# A minibinder for a calponin-homology domain

Our target was a calponin-homology (CH) domain-containing protein from Cnidaria.

Target sequence: MAEKNASETKMDWDKKYDVALEQAVFRWIAGVLEDATLFDGVSGPNQFKDKLKNGEILCNLMNKLQAGIIKKFKKNAKMPFQQMENIGFVNEAMRNYGVQAEYIFVTVDLFEGQNIPQVLLSLRNLGDVATGKGIKPAFSL

Starting binder: DAYVARILRGAVGNSLHEIIETFTRLFEAGEASKRAQDLFSRFVLDFQLFNDRHGATDEDLRQMTRDLVRKIEQ

None of these binders was made or tested, so every structure and binding effect is a prediction.

## Across the binder's second and third helices

We began with three changes together: T to M at position 24, Q to W at 37 and L to W at 45. On the binder's second helix, T24 grazed the target's F81 and Q82. On the third, Q37 lay against target M79, and L45 against target M84 and V108.

Relative to the start, predicted affinity decreased. No reliable bound arrangement emerged, so we had no contacts to explain why, although the bulky tryptophans may have been hard to accommodate. The starting binder remained the current lead.

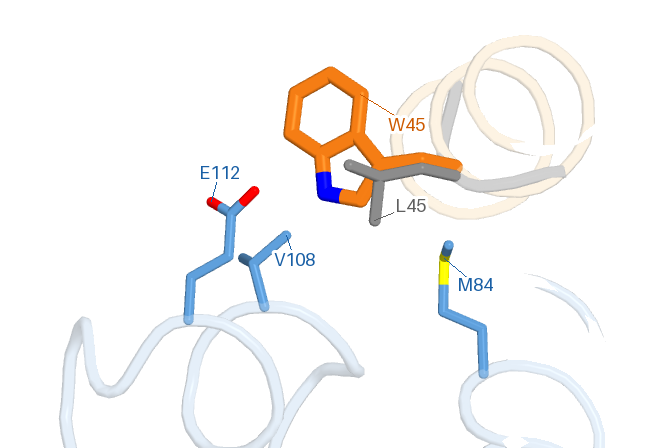
L to W at position 45, overlaid on the earlier pose near target M84, V108 and E112, with the old side chain gray, the new one orange and target residues blue. Each close-up shows one of several predicted models, with close polar atoms joined by dashes; only those that persist from model to model count as bonds in the text.

Next came F to A at position 23, F to I at 40 and L to K at 49. Both phenylalanines touched the target's F81, and the leucine touched its V108.

With these changes, affinity was expected to stay put, and they were not kept. Binder A23 and I40 still reached target F81, while K49 had no stable partner. Elsewhere, binder E28 lost its salt bridge to target K74 and binder Q37 left target M79, but binder H17 and I20 gained packing against target E85 and F81, respectively. Perhaps gains and losses balanced.

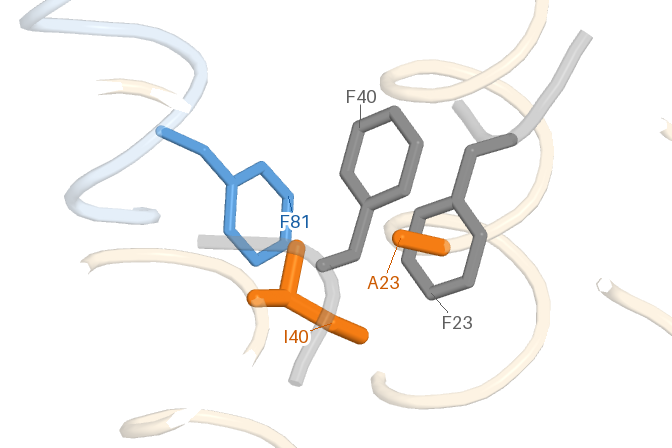
F to A at position 23 and F to I at 40, beside target F81.

Then we had H to N at position 17, F to M at 27 and F to Y at 40. The histidine hydrogen-bonded to target E85 and leaned on target F89, while binder F27 and F40 met target M79 and F81, respectively.

As far as predicted binding went, this set was detrimental, and it was dropped. The binder could not be placed on the target with confidence, which left the cause open.

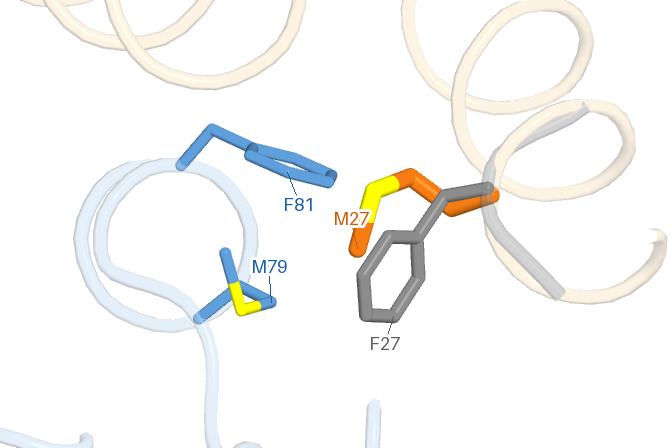
F to M at position 27, overlaid on the earlier pose near target M79 and F81.

## Around the target's T107 and E85

The following design changed D to E at position 52, on the third helix. The aspartate rested against V106, in a target loop.

This one was flagged as probably far tighter, and it became the current lead. The glutamate kept the V106 contact and also lay against target T107, hydrogen-bonding to both its backbone and its side chain. The charge was the same, so the likely explanation was reach: an extra methylene let the carboxylate arrive at partners that aspartate fell short of.

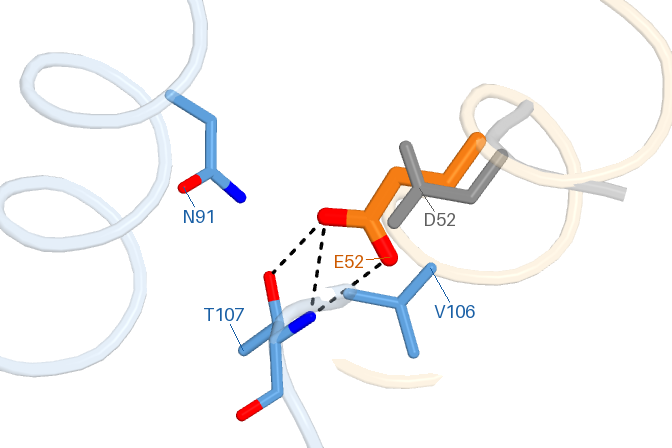
D to E at position 52, with target N91, V106 and T107.

Back on the second helix, we had I to N at position 20, where the isoleucine sat against target E85.

Carrying this change, the binder was predicted to attach far less firmly, so isoleucine stayed. The asparagine still touched E85 and even hydrogen-bonded to it, while binder L45 lost contact with target V108. An amide gives up bonds to water on entering an interface, and the new bond plausibly repaid neither that cost nor the loss of nonpolar surface.

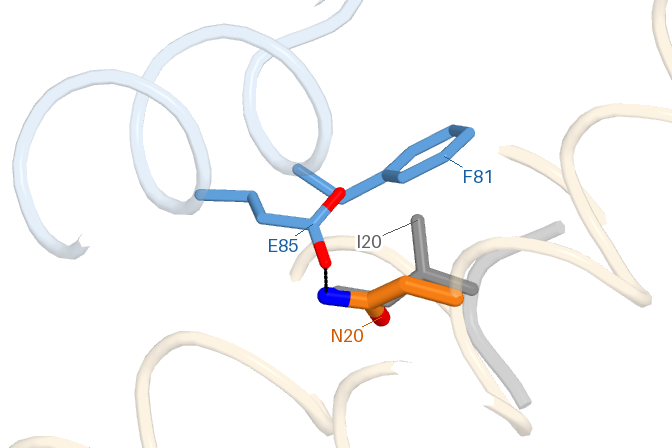
I to N at position 20, with target F81 and E85.

Another design combined I to V at position 7, K to Q at 34 and L to V at 49. Neither I7, on the binder's first helix, nor K34, on its third, consistently touched the target. The leucine met target V108.

There was reason to expect much stronger binding, and all three changes joined E52 in the current lead. Binder V49 still met target V108, V7 and Q34 remained without stable partners, and binder E52 gained contact with target N91. The smaller valine may have let the helix settle more snugly, but no design isolated it, and indirect effects of the other changes remained possible.

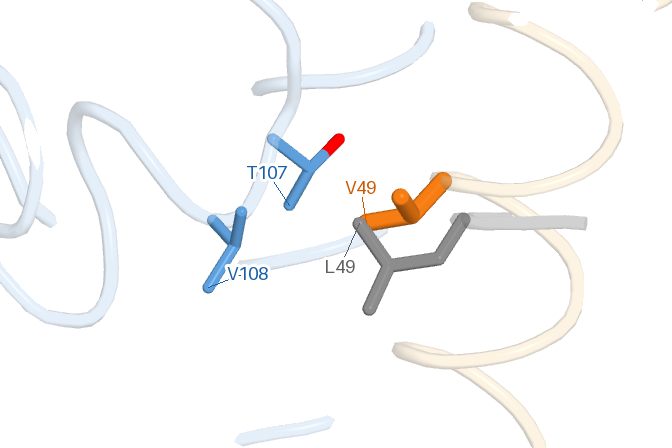
L to V at position 49, with target T107 and V108.

We moved to L to I at position 45, Q to F at 48 and R to I at 53. In the current lead, the leucine nestled among target M84, T107, V108 and E112. The glutamine lay against target M84, hydrogen-bonding to its backbone and to target T107, and the arginine touched target V106.

Against the current lead, computed affinity fell sharply, and the set was discarded. Binder I45 retained only target M84, and I53 had no lasting contact. The new phenylalanine covered target M84, E85, G88 and T107 but could not supply glutamine's hydrogen bonds, and binder E52 lost its bond to the T107 side chain. Thinner packing and a broken polar network probably both contributed.

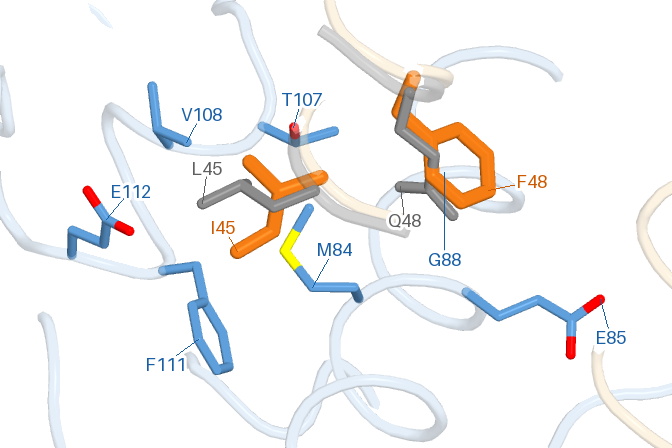
Q to F at position 48 and L to I at 45, with target residues including M84, G88, T107 and V108.

## The face of the second helix

Here the change was T to S at position 24, where threonine only brushed target F81 and Q82.

With serine in place, affinity was expected to hold steady, and the current lead stood. Serine brushed the same residues, suggesting that threonine's methyl group contributed little.

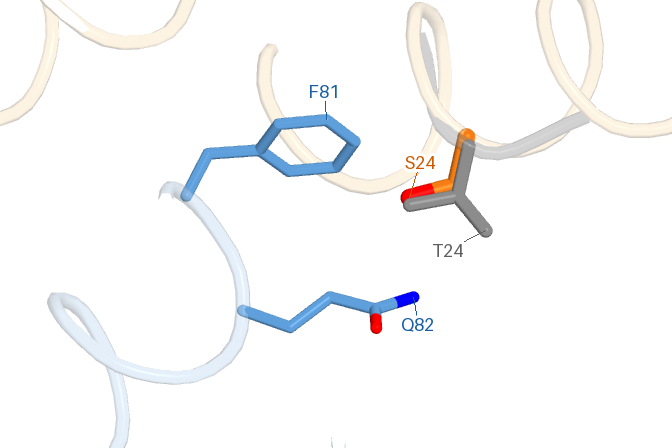
T to S at position 24, with target F81 and Q82.

Then came H to W at position 17. In the current lead, the histidine rested on target E85 and hydrogen-bonded to it.

For modelled binding, this was detrimental, and histidine was retained. The tryptophan spread over target K72, K74, E85 and F89, and binder E21 gained a salt bridge to target K74. The hydrogen bond to E85, however, was gone. It may have been worth more than the broader footprint.

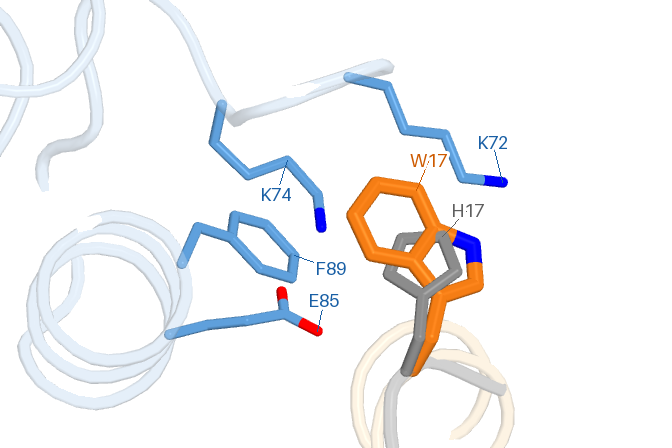
H to W at position 17, with target K72, K74, E85 and F89.

Farther along the helix was F to W at position 27. The phenylalanine lay against M79, in a target loop.

This design came out as probably indistinguishable from the current lead and was not adopted. Tryptophan touched the same methionine and nothing new, so either aromatic side chain apparently served.

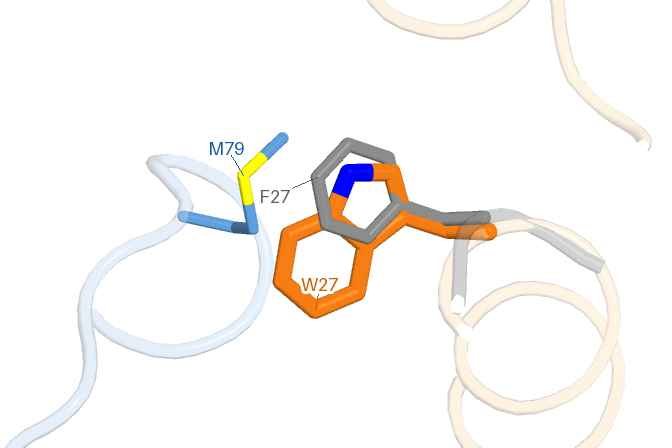
F to W at position 27, with target M79.

## Along the third helix

We turned to F to L at position 40, V to F at 44 and Q to H at 48. The phenylalanine touched target F81, the valine touched target F81 and M84, and the glutamine linked the target's M84 backbone and T107 through hydrogen bonds.

With this trio, the binder was predicted to hold on much less firmly, and the current lead was unchanged. No trustworthy pose was available to explain it. Crowding at position 44 or disrupted bonding at 48 could only be guesses.

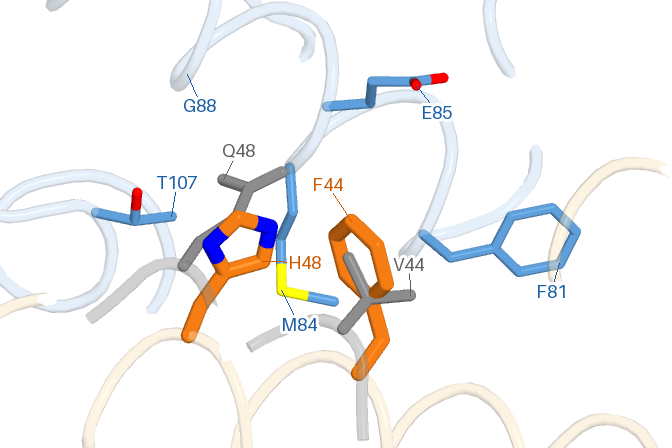
Q to H at position 48 and V to F at 44, overlaid on the earlier pose near target F81, M84 and T107.

Next was R to H at position 42, where the arginine made only glancing contact with target E112.

We had reason to expect binding that was neither stronger nor weaker, and arginine stayed. Histidine found no regular partner, consistent with a position that contributed little to the interface.

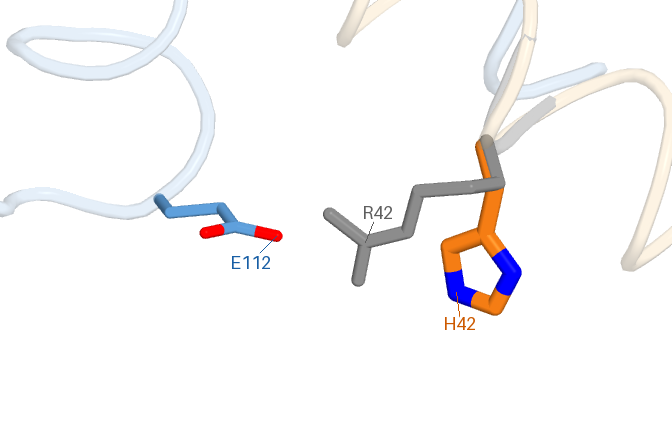
R to H at position 42, with target E112.

A helical turn away came L to N at position 45. That leucine contacted target M84, T107, V108 and E112.

With the current lead as reference, predicted affinity dropped steeply, and the change was set aside. Asparagine reached only M84, and binder E52 no longer lay against target N91. Because this change came alone, it gave direct support for leucine here, probably because its nonpolar side chain filled a space that a small amide could not.

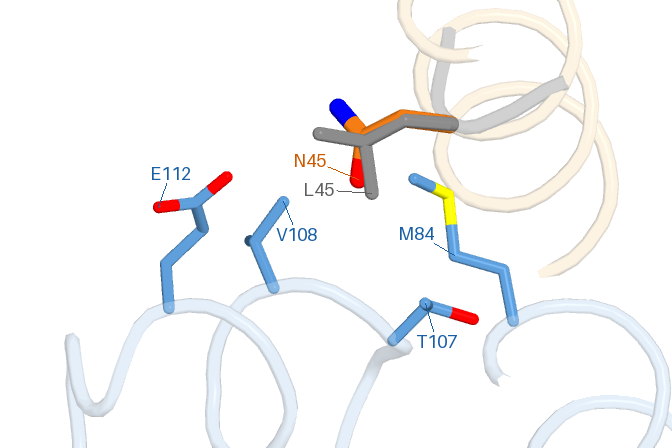
L to N at position 45, with target M84, T107, V108 and E112.

After that we had R to K at position 53, where the arginine leaned on target V106.

Given lysine, affinity was expected to remain about level, so the current lead stayed. Lysine also leaned on V106, and presumably one long, positively charged side chain could stand in for the other.

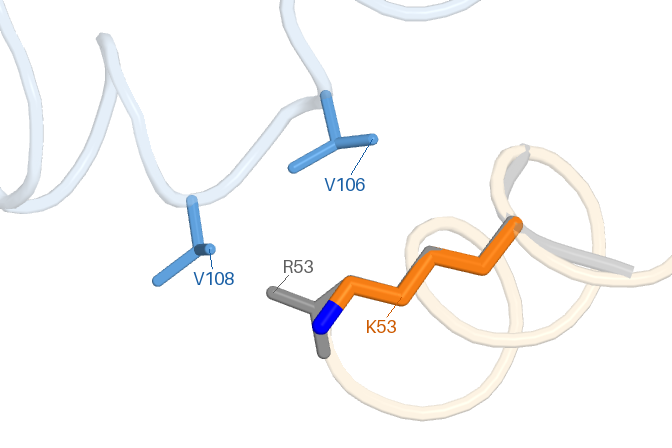
R to K at position 53, with target V106 and V108.

The next combination was F to L at position 40, R to M at 42 and L to V at 45. The phenylalanine met target F81, the arginine skimmed target E112, and the leucine sat among target M84, T107, V108 and E112.

In terms of predicted binding, this was strongly detrimental, and nothing was carried forward. Binder L40 still met target F81, M42 had no stable contact, and V45 reached only target M84. Binder E52 traded its packing against target N91 for a hydrogen bond. The shorter side chain at 45 was a plausible cause, since it shed the same contacts as asparagine had, though its share could not be separated.

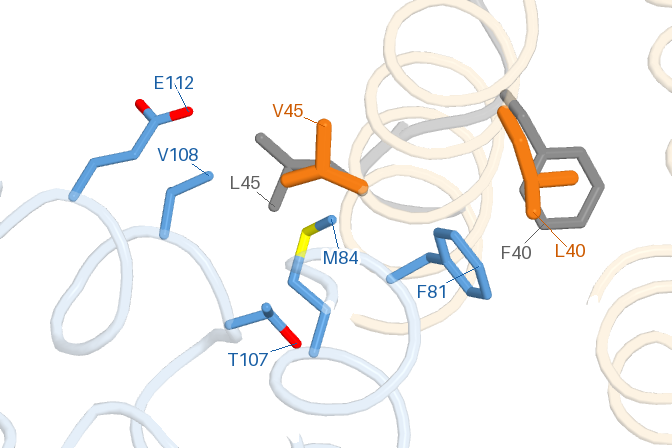
L to V at position 45 and F to L at 40, with target F81, M84, T107, V108 and E112.

We then had V to M at position 44, Q to L at 48 and V to D at 49. Binder V44 touched target F81 and M84, the glutamine bonded to the target's M84 backbone and T107, and binder V49 touched target V108.

This design was flagged as probably far looser and was not kept. The methionine added contact with target E85, but the leucine met target M84 and T107 without hydrogen bonds, and the aspartate scarcely reached target V106 and V108. Binder L45 also lost target T107, and binder E52 lost target N91. The missing hydrogen bonds and a carboxylate beside nonpolar valines may each have been costly.

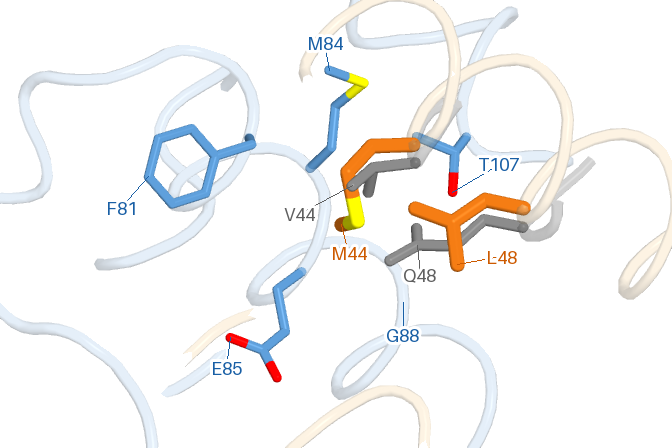
Q to L at position 48 and V to M at 44, with target F81, M84, E85, G88 and T107.

## The interface as a whole

The best design overall carried I to V at position 7, K to Q at 34, L to V at 49 and D to E at 52. It was predicted to bind far better than the start.

Final binder: DAYVARVLRGAVGNSLHEIIETFTRLFEAGEASQRAQDLFSRFVLDFQVFNERHGATDEDLRQMTRDLVRKIEQ

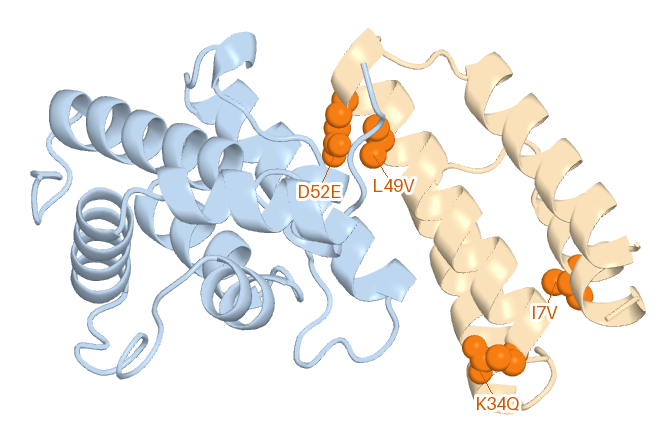
The final complex, with the target pale blue, the binder pale orange and side chains that differ from the start as orange spheres.

So what did this target want from a binder? The predictions favored nonpolar side chains over its M79, F81, M84 and V108, supplied by binder I20, F23, F27, F40, V44, L45 and V49. Single changes made the clearest case for I20 and L45, while position 27 accepted either phenylalanine or tryptophan.

They also favored well-placed polar groups: a glutamate at binder position 52, long enough to bond with target T107, and a histidine at binder position 17 bonding with target E85. Binder Q48, linking the target's M84 backbone to T107, looked valuable too, although it was only ever changed alongside other residues. Binder positions 24, 42 and 53 tolerated the single changes tried.

The predictions argued against asparagine at binder positions 20 and 45 and tryptophan at 17, and every design that replaced binder L45 or Q48 fared worse. An added hydrogen bond or a larger ring did not in itself improve predicted binding. The clearest single gain came from reaching new partners while keeping the existing contact.